Target, a phosphotyrosine protein phosphatase I domain-containing protein from Streptomyces: MTAFEVLFVCTGNRHRSPVAERLLAAALPEPDFHVRSAGTEARPAPLDAVTRAIIAELGAEAGDFTARRLRAGHVERADLVLGLERCHRDAAVRLPWCPRRCRR
Starting binder, a nanobody: QVQLVETGGGLVQAGGSLRLSCAASGNTFIILSMGWYRQAPGKQRELVAAIDDDGDIYYADSVQGRFTISRDNAKNAVYLQMNSLTPEDTAVYFCNAEAQGIDDPSDYDDYWGQGTQVTVSS

Co-folded model of the target and the binder:
């Protein structure tokens, strides 16, 4: 009965991964799915006005948000981890479901 | 499970000060980050201040220089010292925490307190 959890990863958790998080969350049925995001170098911060506007224009809600640094707990709780750049996937590659090595 | 309890809210005159406290209870979790949101009636909840376990801090522009966030890791507590209060600071203030299980990192979630009312009269 545990929801399927998706984690988006980018560097700052300020723009790309929050947009992806909110859009996918709006498209997936509750309570079966949870979507989160984190950043490899994130520091606490809200979404700026531009990012909030993009989310709203795409039909989703920005809601409560504080940028968060990527932790082991995020990765271990997630059923699927999606890196938005190659280096983000390298940081997340410790999960059994991910390729052991992501390179280009 | 982590429970967050806020204290320190109340009624204060403009220009006054309040100190909010939030303590996380539960003995099987590590607290990663803590922060404060606020919500005025009919408004969206906004992030006021946050502090993570590396000590990085955020303040909203509207409170910069007037509010100070701090944490006491031994007590799993976060504090918000609010000085030079104005009526625009009137809101319910909510504590938020990101926590991870001590023995099971996959036991991870975000937690919210019940909220404490801060009312600043002119």
């Amino acid at each position: 009965m545990t929801a399927f959890e998706v984690l988006f990863v980018c560097t700052g958790n300020r723009h790309r991964s929050p947009v992806a998080e909110r859009l996918l969350a709006a498209a997936l049925p509750e309570p079966d799915f949870h979507v989160r995001s984190a950043g490899t170098e994130a520091r606490p911060a809200p979404l700026d006005a531009v990012t909030r506007a993009i989310i709203a224009e795409l039909g989703a809600e920005a809601g409560d948000f504080t940028a968060r640094r990527l932790r082991a707990g995020h990765v271990e709780r997630a059923d699927l981890v999606l890196g938005l750049e190659r280096c983000h996937r390298d940081a997340a590659v410790r999960l059994p479901w991910c390729p052991r090595r992501c390179r280009r | 499970q982590v429970q967050l309890v806020e204290t320190g809210g109340g009624l204060v005159q403009a220009g006054g000060s309040l100190r909010l406290s939030c303590a996380a209870s539960g003995n099987t979790f590590i607290i990663l980050s803590m922060g404060w949101y606020r919500q005025a009636p009919g408004k969206q909840r906004e992030l006021v201040a946050a502090i993570d376990d590396d000590g990085d801090i955020y303040y909203a522009d509207s409170v910069q220089g007037r509010f100070t966030i701090s944490r006491d890791n031994a007590k799993n507590a976060v504090y918000l010292q609010m000085n030079s209060l104005t009526p625009e600071d009137t809101a319910v203030y909510f504590c938020n925490a990101e926590a991870q299980g001590i023995d099971d990192p996959s036991d991870y979630d975000d937690y919210w307190g019940q909220g404490t009312q801060v009312t600043v009269s002119s």

Phosphatases of this family remove phosphate groups from tyrosine residues. The binder is a single antibody domain of 122 residues, numbered here sequentially along the chain, not by an antibody scheme. It reaches the target through its three variable loops (CDR1, CDR2 and CDR3) and part of its framework.

The surface it was modelled against is rich in positive charge. Target residues Arg36, Arg43, Arg68, Arg69, Arg71 and Arg77 all lie there, interrupted by the acidic Asp64 and Glu76 and by a small nonpolar stretch, Pro44, Ala45 and Pro46. The starting binder met the arginines with acids: Asp53, Asp54 and Asp56 in CDR2, and Glu98, Asp109 and Asp110 in CDR3. Tyr58 covered the nonpolar stretch. In the framework, Arg45 paired with target Asp64, while Tyr37 and Leu47 contacted the neighboring loop.

The structures here are models, and each verdict on binding is also computed, drawn from how a structure prediction model judged the interface; nothing was measured. Each variant was compared with the baseline, the best design so far. A replacement entered the baseline only if it was predicted to improve binding; otherwise the next variant began from the same baseline.

## Variant 1: D54Y

This replacement exchanged an acid for a large aromatic residue in CDR2. Asp54 formed salt bridges with target Arg69 and Arg71.

For D54Y, the model expected binding to hold, so Asp54 stayed in the baseline. Tyr54 packed against the same two arginines, but the salt bridge between Glu98 and target Arg68 was lost. Aromatic rings can pack well against arginine, which may have made up for the missing charge.

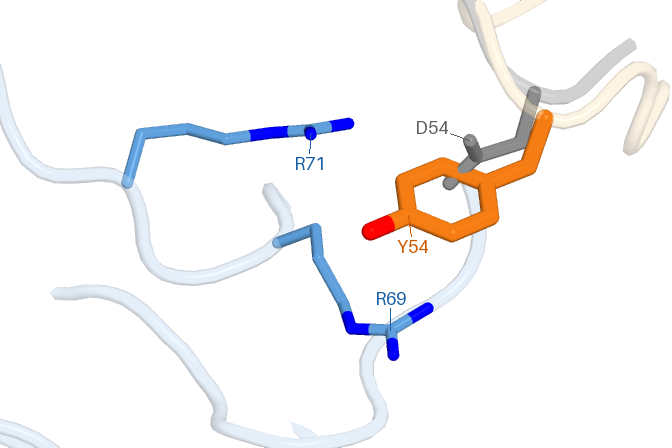
Close-up of D54Y, with target residues Arg69 and Arg71. The close-ups each come from a single predicted structure, whose polar contacts are dashed; the discussion ignores those that don't recur across predictions.

## Variant 2: T28N

Thr28 lies in CDR1 and had no steady contact with the target. The replacement put one small polar residue in place of another.

Introduced into the baseline, T28N produced no net change in predicted binding, and it was not kept. Asn28 found no steady contact either. Two contacts elsewhere disappeared, Asp54 with target Arg71 and Trp112 with target Asp64, though nothing at position 28 explains why. A residue that doesn't touch the target has little direct means of changing affinity.

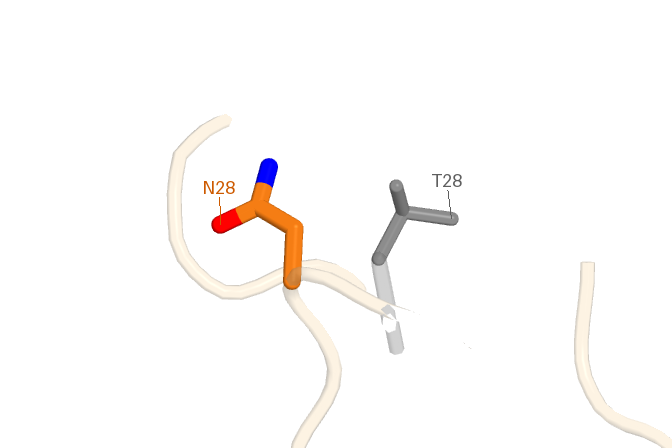
Close-up of T28N, where no target residue is near enough to be drawn.

## Variant 3: S106I

Ser106, in CDR3, packed against target Glu76. The replacement substituted a branched, nonpolar side chain for a small polar one.

The predicted affinity conferred by S106I equaled that of the baseline, which kept its serine. Ile106 touched both target Glu76 and target Arg77, and its backbone hydrogen-bonded to Arg77. The salt bridge between Asp54 and target Arg71 was lost. The larger side chain covered more surface, but a nonpolar group beside two charged residues probably had little to gain.

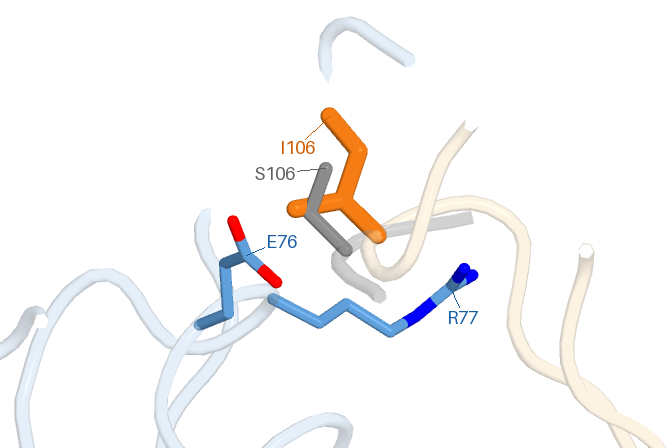
Close-up of S106I, with target residues Glu76 and Arg77.

## Variant 4: D56E

Asp56, in CDR2, packed against target Arg43 and formed a salt bridge with it. D56E kept the charge and lengthened the side chain by one carbon.

The D56E variant's affinity for the target was estimated to be close to that of the baseline, and Asp56 remained. Glu56 reproduced both contacts with target Arg43. Two salt bridges elsewhere were missing, Asp54 to target Arg71 and Glu98 to target Arg68. The likeliest reason for the tie is that the negative charge, the feature that matters most to Arg43, was preserved.

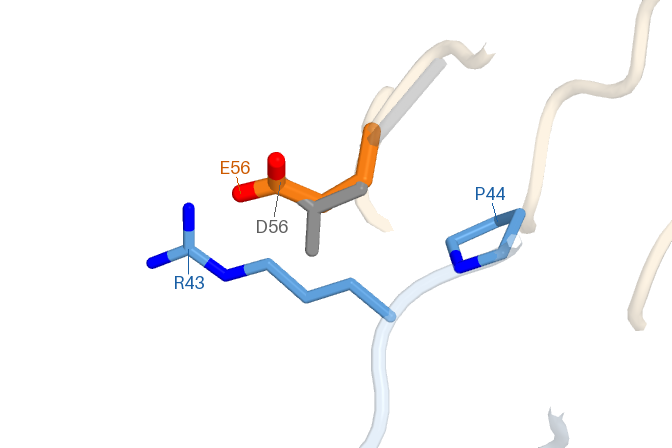
Close-up of D56E, with target residues Arg43 and Pro44.

## Variant 5: L32W

Leu32, in CDR1, made only slight contact with target Arg71. The replacement introduced a much bulkier aromatic side chain.

For L32W, the model expected binding to fall, and Leu32 was retained. Trp32 could not be placed with confidence, so there are no new contacts to interpret. Its size may have been hard to accommodate here, but the model doesn't show that directly.

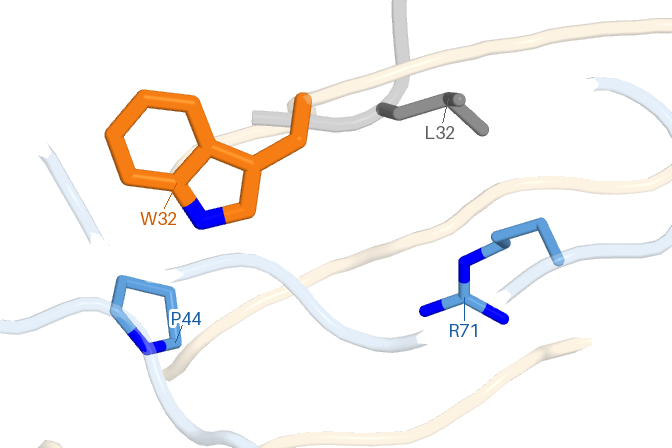
Close-up of L32W, with target residues Pro44 and Arg71.

## Variant 6: E98Q

Glu98, in CDR3, formed a salt bridge with target Arg68 and a hydrogen bond with target His74. Glutamine is nearly the same size but carries no charge.

Introduced into the baseline, E98Q produced no net change in predicted binding, so the glutamate stayed. The side chain of Gln98 hydrogen-bonded instead to the backbone of target Thr66. Nearby, Tyr108 gained packing against target Arg68, while Asp110 lost its salt bridge to that arginine. The new polar contacts may have offset the lost charge pairing.

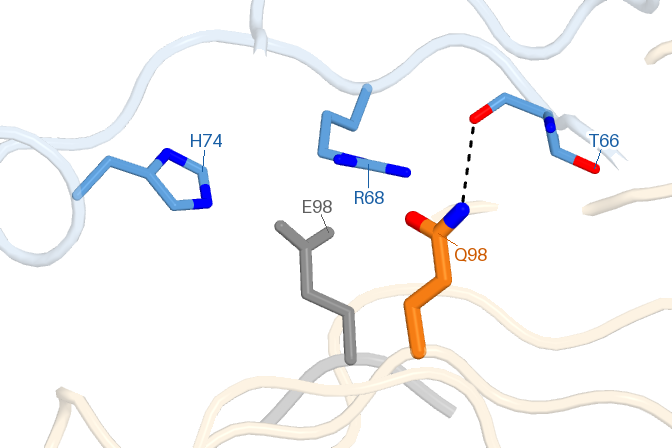
Close-up of E98Q, with target residues Thr66, Arg68 and His74.

## Variant 7: Y58I

Tyr58, in CDR2, packed across target Pro44, Ala45 and Pro46. The replacement kept a nonpolar side chain but removed the aromatic ring.

The predicted affinity conferred by Y58I trailed that of the baseline by a wide margin, and Tyr58 was kept. Ile58 had no reliable position in the model. Isoleucine is greasy enough for a proline-rich patch, so the loss probably reflects the missing breadth of the ring.

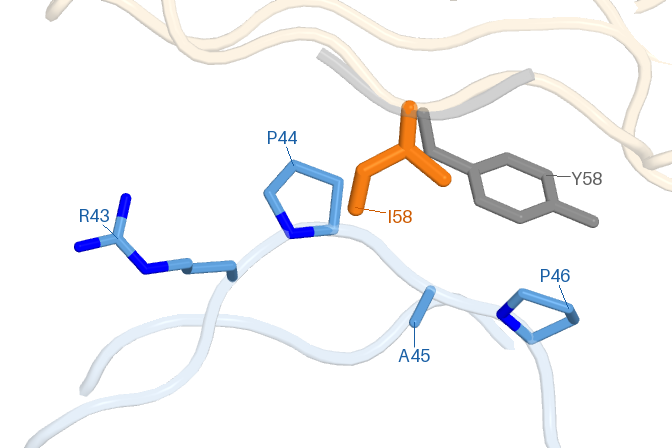
Close-up of Y58I, laid onto the earlier design's pose, with target residues Arg43, Pro44, Ala45 and Pro46.

## Variant 8: S106L

This variant returned to Ser106 and its packing against target Glu76, now testing leucine, an isomer of isoleucine with its branch one carbon further out.

The S106L variant's affinity for the target was estimated to be close to that of the baseline, which did not change. Leu106 packed against target Glu76 and Arg77, with a backbone hydrogen bond to Arg77, just as Ile106 had. Once again, added nonpolar bulk beside charged neighbors seemed to bring little.

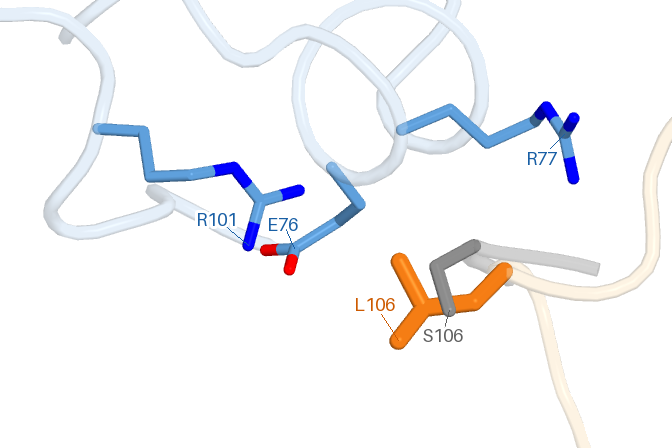
Close-up of S106L, with target residues Glu76, Arg77 and Arg101.

## Variant 9: S33L

Ser33, in CDR1, had no steady contact with the target. The replacement gave this position a larger, nonpolar side chain.

For S33L, the model expected binding to rise, and Leu33 entered the baseline. It packed against target Pro44, Thr66 and Arg68, where serine had reached nothing. The likely reason is simply new nonpolar contact at a previously idle position.

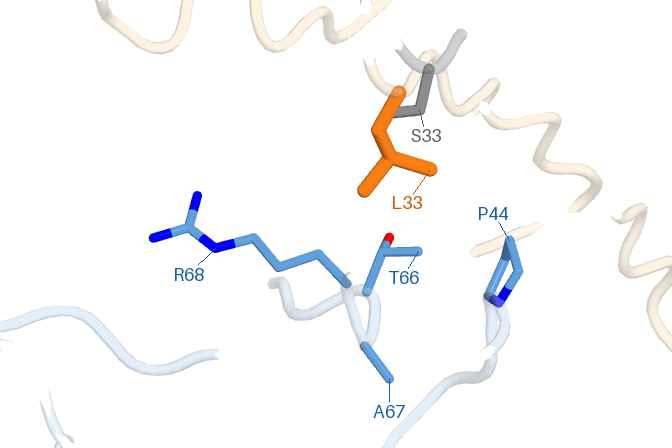
Close-up of S33L, with target residues Pro44, Thr66, Ala67 and Arg68.

## Variant 10: T28N, with Leu33 present

The earlier CDR1 replacement was tried again, now in a baseline containing Leu33. Thr28 still had no steady contact with the target.

Introduced into this baseline, T28N again produced no net change in predicted binding and was left out. Asn28 remained out of contact. Elsewhere, Leu32 packed against target Arg71, and Gln100 both packed against target Gly73 and hydrogen-bonded to its backbone. Those gains did not register as better binding, and the contacts don't say why.

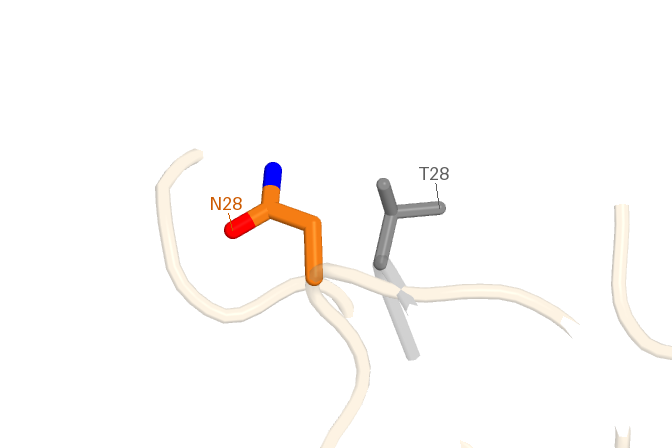
Close-up of T28N in the baseline with Leu33, where no target residue is near enough to be drawn.

## Variant 11: Y58F

Tyr58 still covered target Pro44, Ala45 and Pro46. Phenylalanine keeps the ring and removes only the hydroxyl group.

The predicted affinity conferred by Y58F equaled that of the baseline, and the tyrosine stayed. Phe58 packed against the same three target residues. Set beside Y58I, this suggests that the ring does the work here and that the hydroxyl adds little.

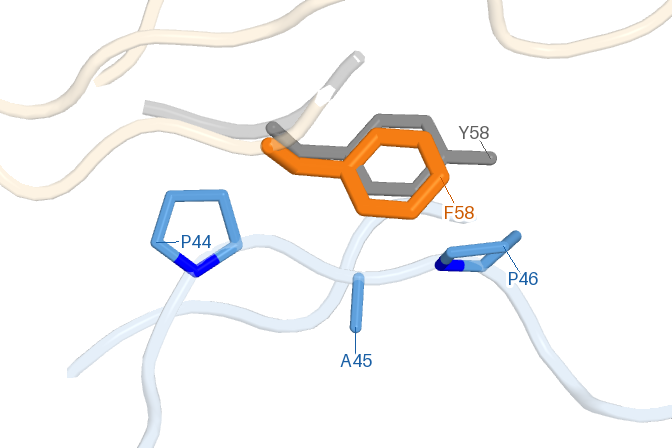
Close-up of Y58F, with target residues Pro44, Ala45 and Pro46.

## Variant 12: D110W

Asp110, in CDR3, formed salt bridges with target Arg36 and Arg68. The replacement gave up that charge for the largest aromatic side chain.

The D110W variant's affinity for the target was estimated to be higher than that of the baseline, so Trp110 was carried forward. It packed against target Arg68, and Tyr108 exchanged its hydrogen bond with Arg68 for one with target Glu5. Broad aromatic contact with an arginine may have been worth more here than charge pairing.

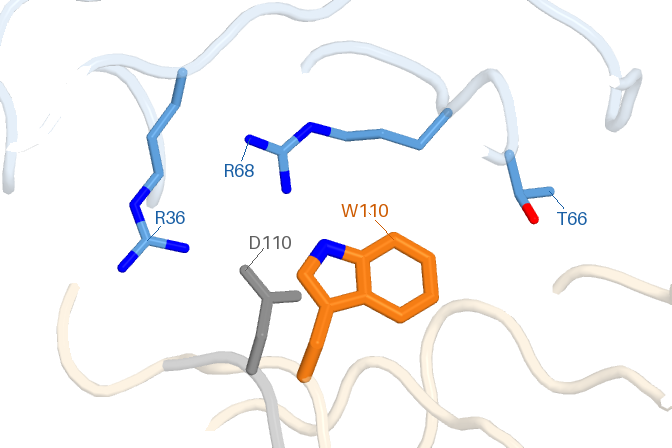
Close-up of D110W, with target residues Arg36, Thr66 and Arg68.

## Variant 13: E98R

In this baseline, Glu98 packed against target Arg68, formed a salt bridge with it and hydrogen-bonded to target His74. The replacement reversed the charge at position 98.

For E98R, the model expected binding to fall sharply, and Glu98 was kept. Arg98 had no confident placement. A positive side chain facing target Arg68 would be expected to meet repulsion. The neutral glutamine tried earlier brought no such penalty, which points to the added positive charge as the problem.

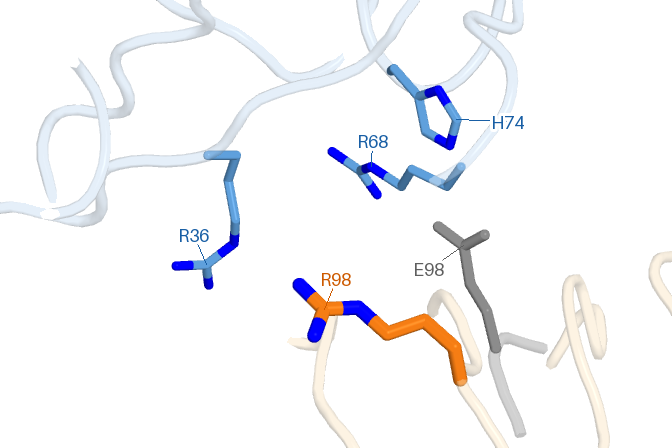
Close-up of E98R, with target residues Arg36, Arg68 and His74.

## Variant 14: Y108N

Tyr108, in CDR3, hydrogen-bonded to target Glu5 and packed against target Gly73, His74 and Arg77. Asparagine is smaller and polar, with no ring.

Introduced into the baseline, Y108N produced no net change in predicted binding, and Tyr108 stayed. Asn108 hydrogen-bonded to target Arg68 and His74, and its backbone did so to target Arg77. The backbone of Ser106 also gained a hydrogen bond to Arg77, while Asp56 lost a salt bridge to target Arg69 and Glu98 lost its packing on Arg68. New polar contacts may have balanced the lost aromatic packing.

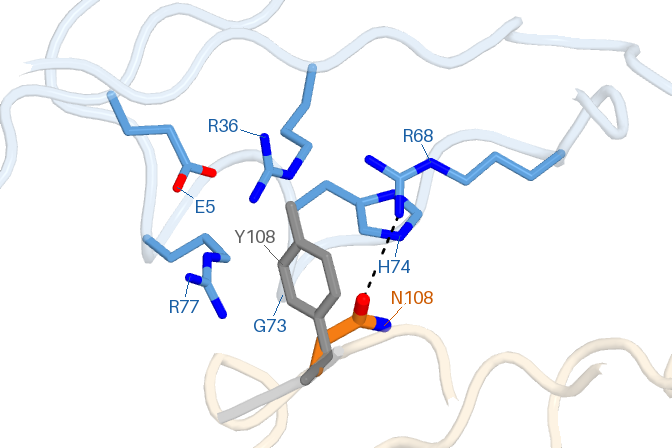
Close-up of Y108N, with target residues Glu5, Arg36, Arg68, Gly73, His74 and Arg77.

## Variant 15: S106N

Ser106 now packed against both target Glu76 and Arg77. Asparagine offered a slightly larger polar side chain.

The predicted affinity conferred by S106N equaled that of the baseline, where the serine remained. Asn106 kept only the packing on target Arg77. Around it, Gln100 gained contacts with target Gly73, Pro105 packed against target Glu76, and Asp104 no longer sat close to the like-charged Glu76. Against that, Glu98 lost its packing on target Arg68 and Tyr108 its hydrogen bond to target Glu5. The gains and losses may have cancelled out.

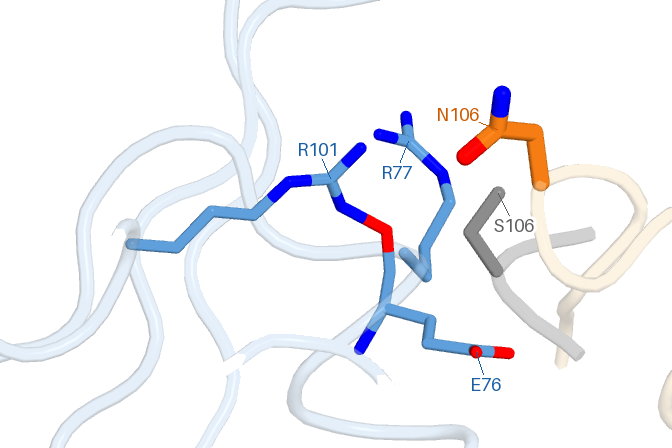
Close-up of S106N, with the old binder laid onto the new pose and target residues Glu76, Arg77 and Arg101.

## Variant 16: S106W

The same serine, packed against target Glu76 and Arg77, was replaced by a large aromatic residue.

The S106W variant's affinity for the target was estimated to be close to that of the baseline, and Ser106 stayed. Trp106 packed against target Arg77 and hydrogen-bonded to it through its backbone. The changes at Gln100, Pro105, Asp104 and Tyr108 matched those seen with asparagine, and Glu98 lost its salt bridge to target Arg68. That loss may have offset the added aromatic contact.

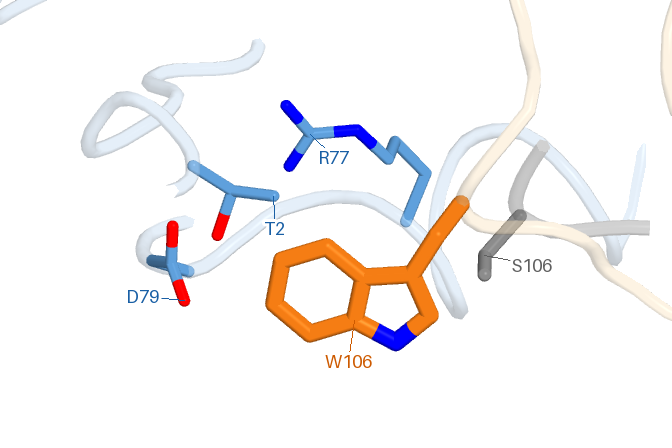
Close-up of S106W, with the old binder laid onto the new pose and target residues Thr2, Arg77 and Asp79.

## Variant 17: W110Q

Trp110, which had entered the baseline earlier, packed against target Arg68. Glutamine is polar, uncharged and much smaller.

For W110Q, the model expected binding to fall, and Trp110 was retained. Gln110 made only faint contact with target Arg36 and Arg68, and Tyr108 switched its hydrogen bond from target Glu5 to target His74. Glutamine offers neither the broad ring of tryptophan nor the charge of the original aspartate, which probably left it with little hold on the arginines.

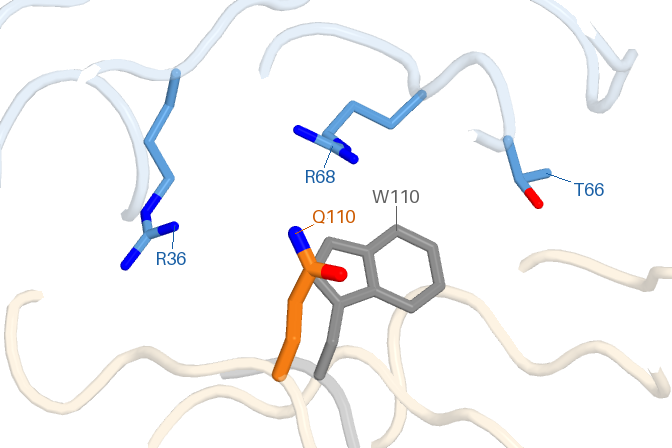
Close-up of W110Q, with target residues Arg36, Thr66 and Arg68.

## Variant 18: S106Y

Ser106 still packed against target Glu76 and Arg77. Tyrosine combines an aromatic ring with a polar hydroxyl group.

Introduced into the baseline, S106Y produced a gain in predicted binding, and Tyr106 was carried forward. It packed against target Thr2 and Arg77, hydrogen-bonded to target Asp79, and made a backbone hydrogen bond to Arg77. Gln100 and Pro105 gained the same contacts as in the asparagine and tryptophan variants, so those alone are unlikely to explain the gain. Glu98 lost its packing and salt bridge with target Arg68, and Leu33 its packing on target Pro44. What set tyrosine apart was contact with Thr2 and Asp79, probably because it pairs a ring with a polar end.

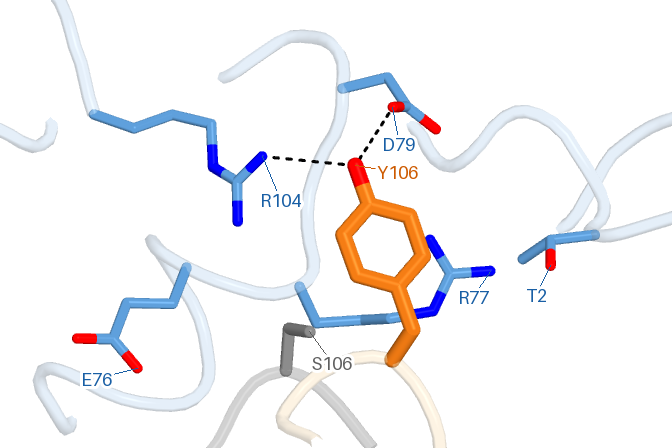
Close-up of S106Y, with the old binder laid onto the new pose and target residues Thr2, Glu76, Arg77, Asp79 and Arg104.

## Variant 19: Y58F, with Trp110 and Tyr106 present

The hydroxyl group of Tyr58 was removed once more, now in the latest baseline. Tyr58 still packed against target Pro44, Ala45 and Pro46.

The predicted affinity conferred by Y58F again equaled that of the baseline, which kept Tyr58. Phe58 held the same three contacts, consistent with the ring being the important part.

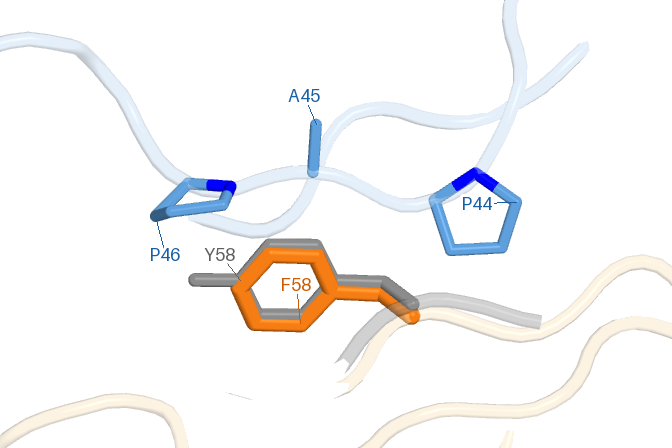
Close-up of Y58F in the latest baseline, with target residues Pro44, Ala45 and Pro46.

## The final design

The best design was the starting nanobody with three replacements, S33L, D110W and S106Y. Its binding was predicted to be far better than that of the start, though the modelled interface carries only moderate confidence.

Final binder: QVQLVETGGGLVQAGGSLRLSCAASGNTFIILLMGWYRQAPGKQRELVAAIDDDGDIYYADSVQGRFTISRDNAKNAVYLQMNSLTPEDTAVYFCNAEAQGIDDPYDYDWYWGQGTQVTVSS

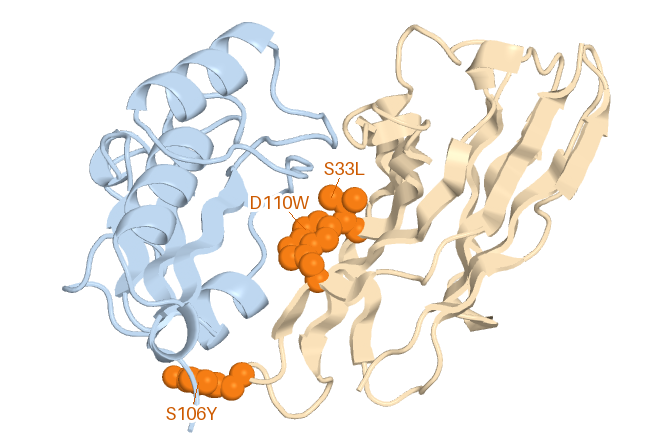
The whole final complex, with the target in pale blue, the binder in pale orange and the side chains that differ from the start as orange spheres.

## What this target wants from a binder

The predictions favor a binder that meets the arginine-rich surface with a mix of acids and aromatic rings. Position 58 needs a ring over target Pro44, Ala45 and Pro46: tyrosine and phenylalanine served equally well, while isoleucine was predicted to cost a great deal. Position 110 favors tryptophan against target Arg68, over both aspartate and glutamine.

Position 106 favors tyrosine, which reached target Thr2 and Asp79 as well as Arg77. Size or aromaticity alone was not enough there, since isoleucine, leucine, asparagine and tryptophan all only matched serine. Position 33 favors leucine over serine, though no other side chain was tried.

Negative charge suits much of CDR2, but not every acid is indispensable. Glutamate could stand in for Asp56, and tyrosine for Asp54. At position 98, glutamate and glutamine ranked alike, so what matters most is to avoid a positive charge near target Arg68. Position 108 tolerated asparagine as well as tyrosine. Position 32 is a poor place for tryptophan, and position 28, which never touched the target, offered no gain with asparagine.

Other residues make persistent modelled contacts but were never varied: Tyr37, Arg45 and Leu47 in the framework, Asp53 in CDR2, and Asp109 in CDR3. Keeping them is sensible, but their individual importance remains untested.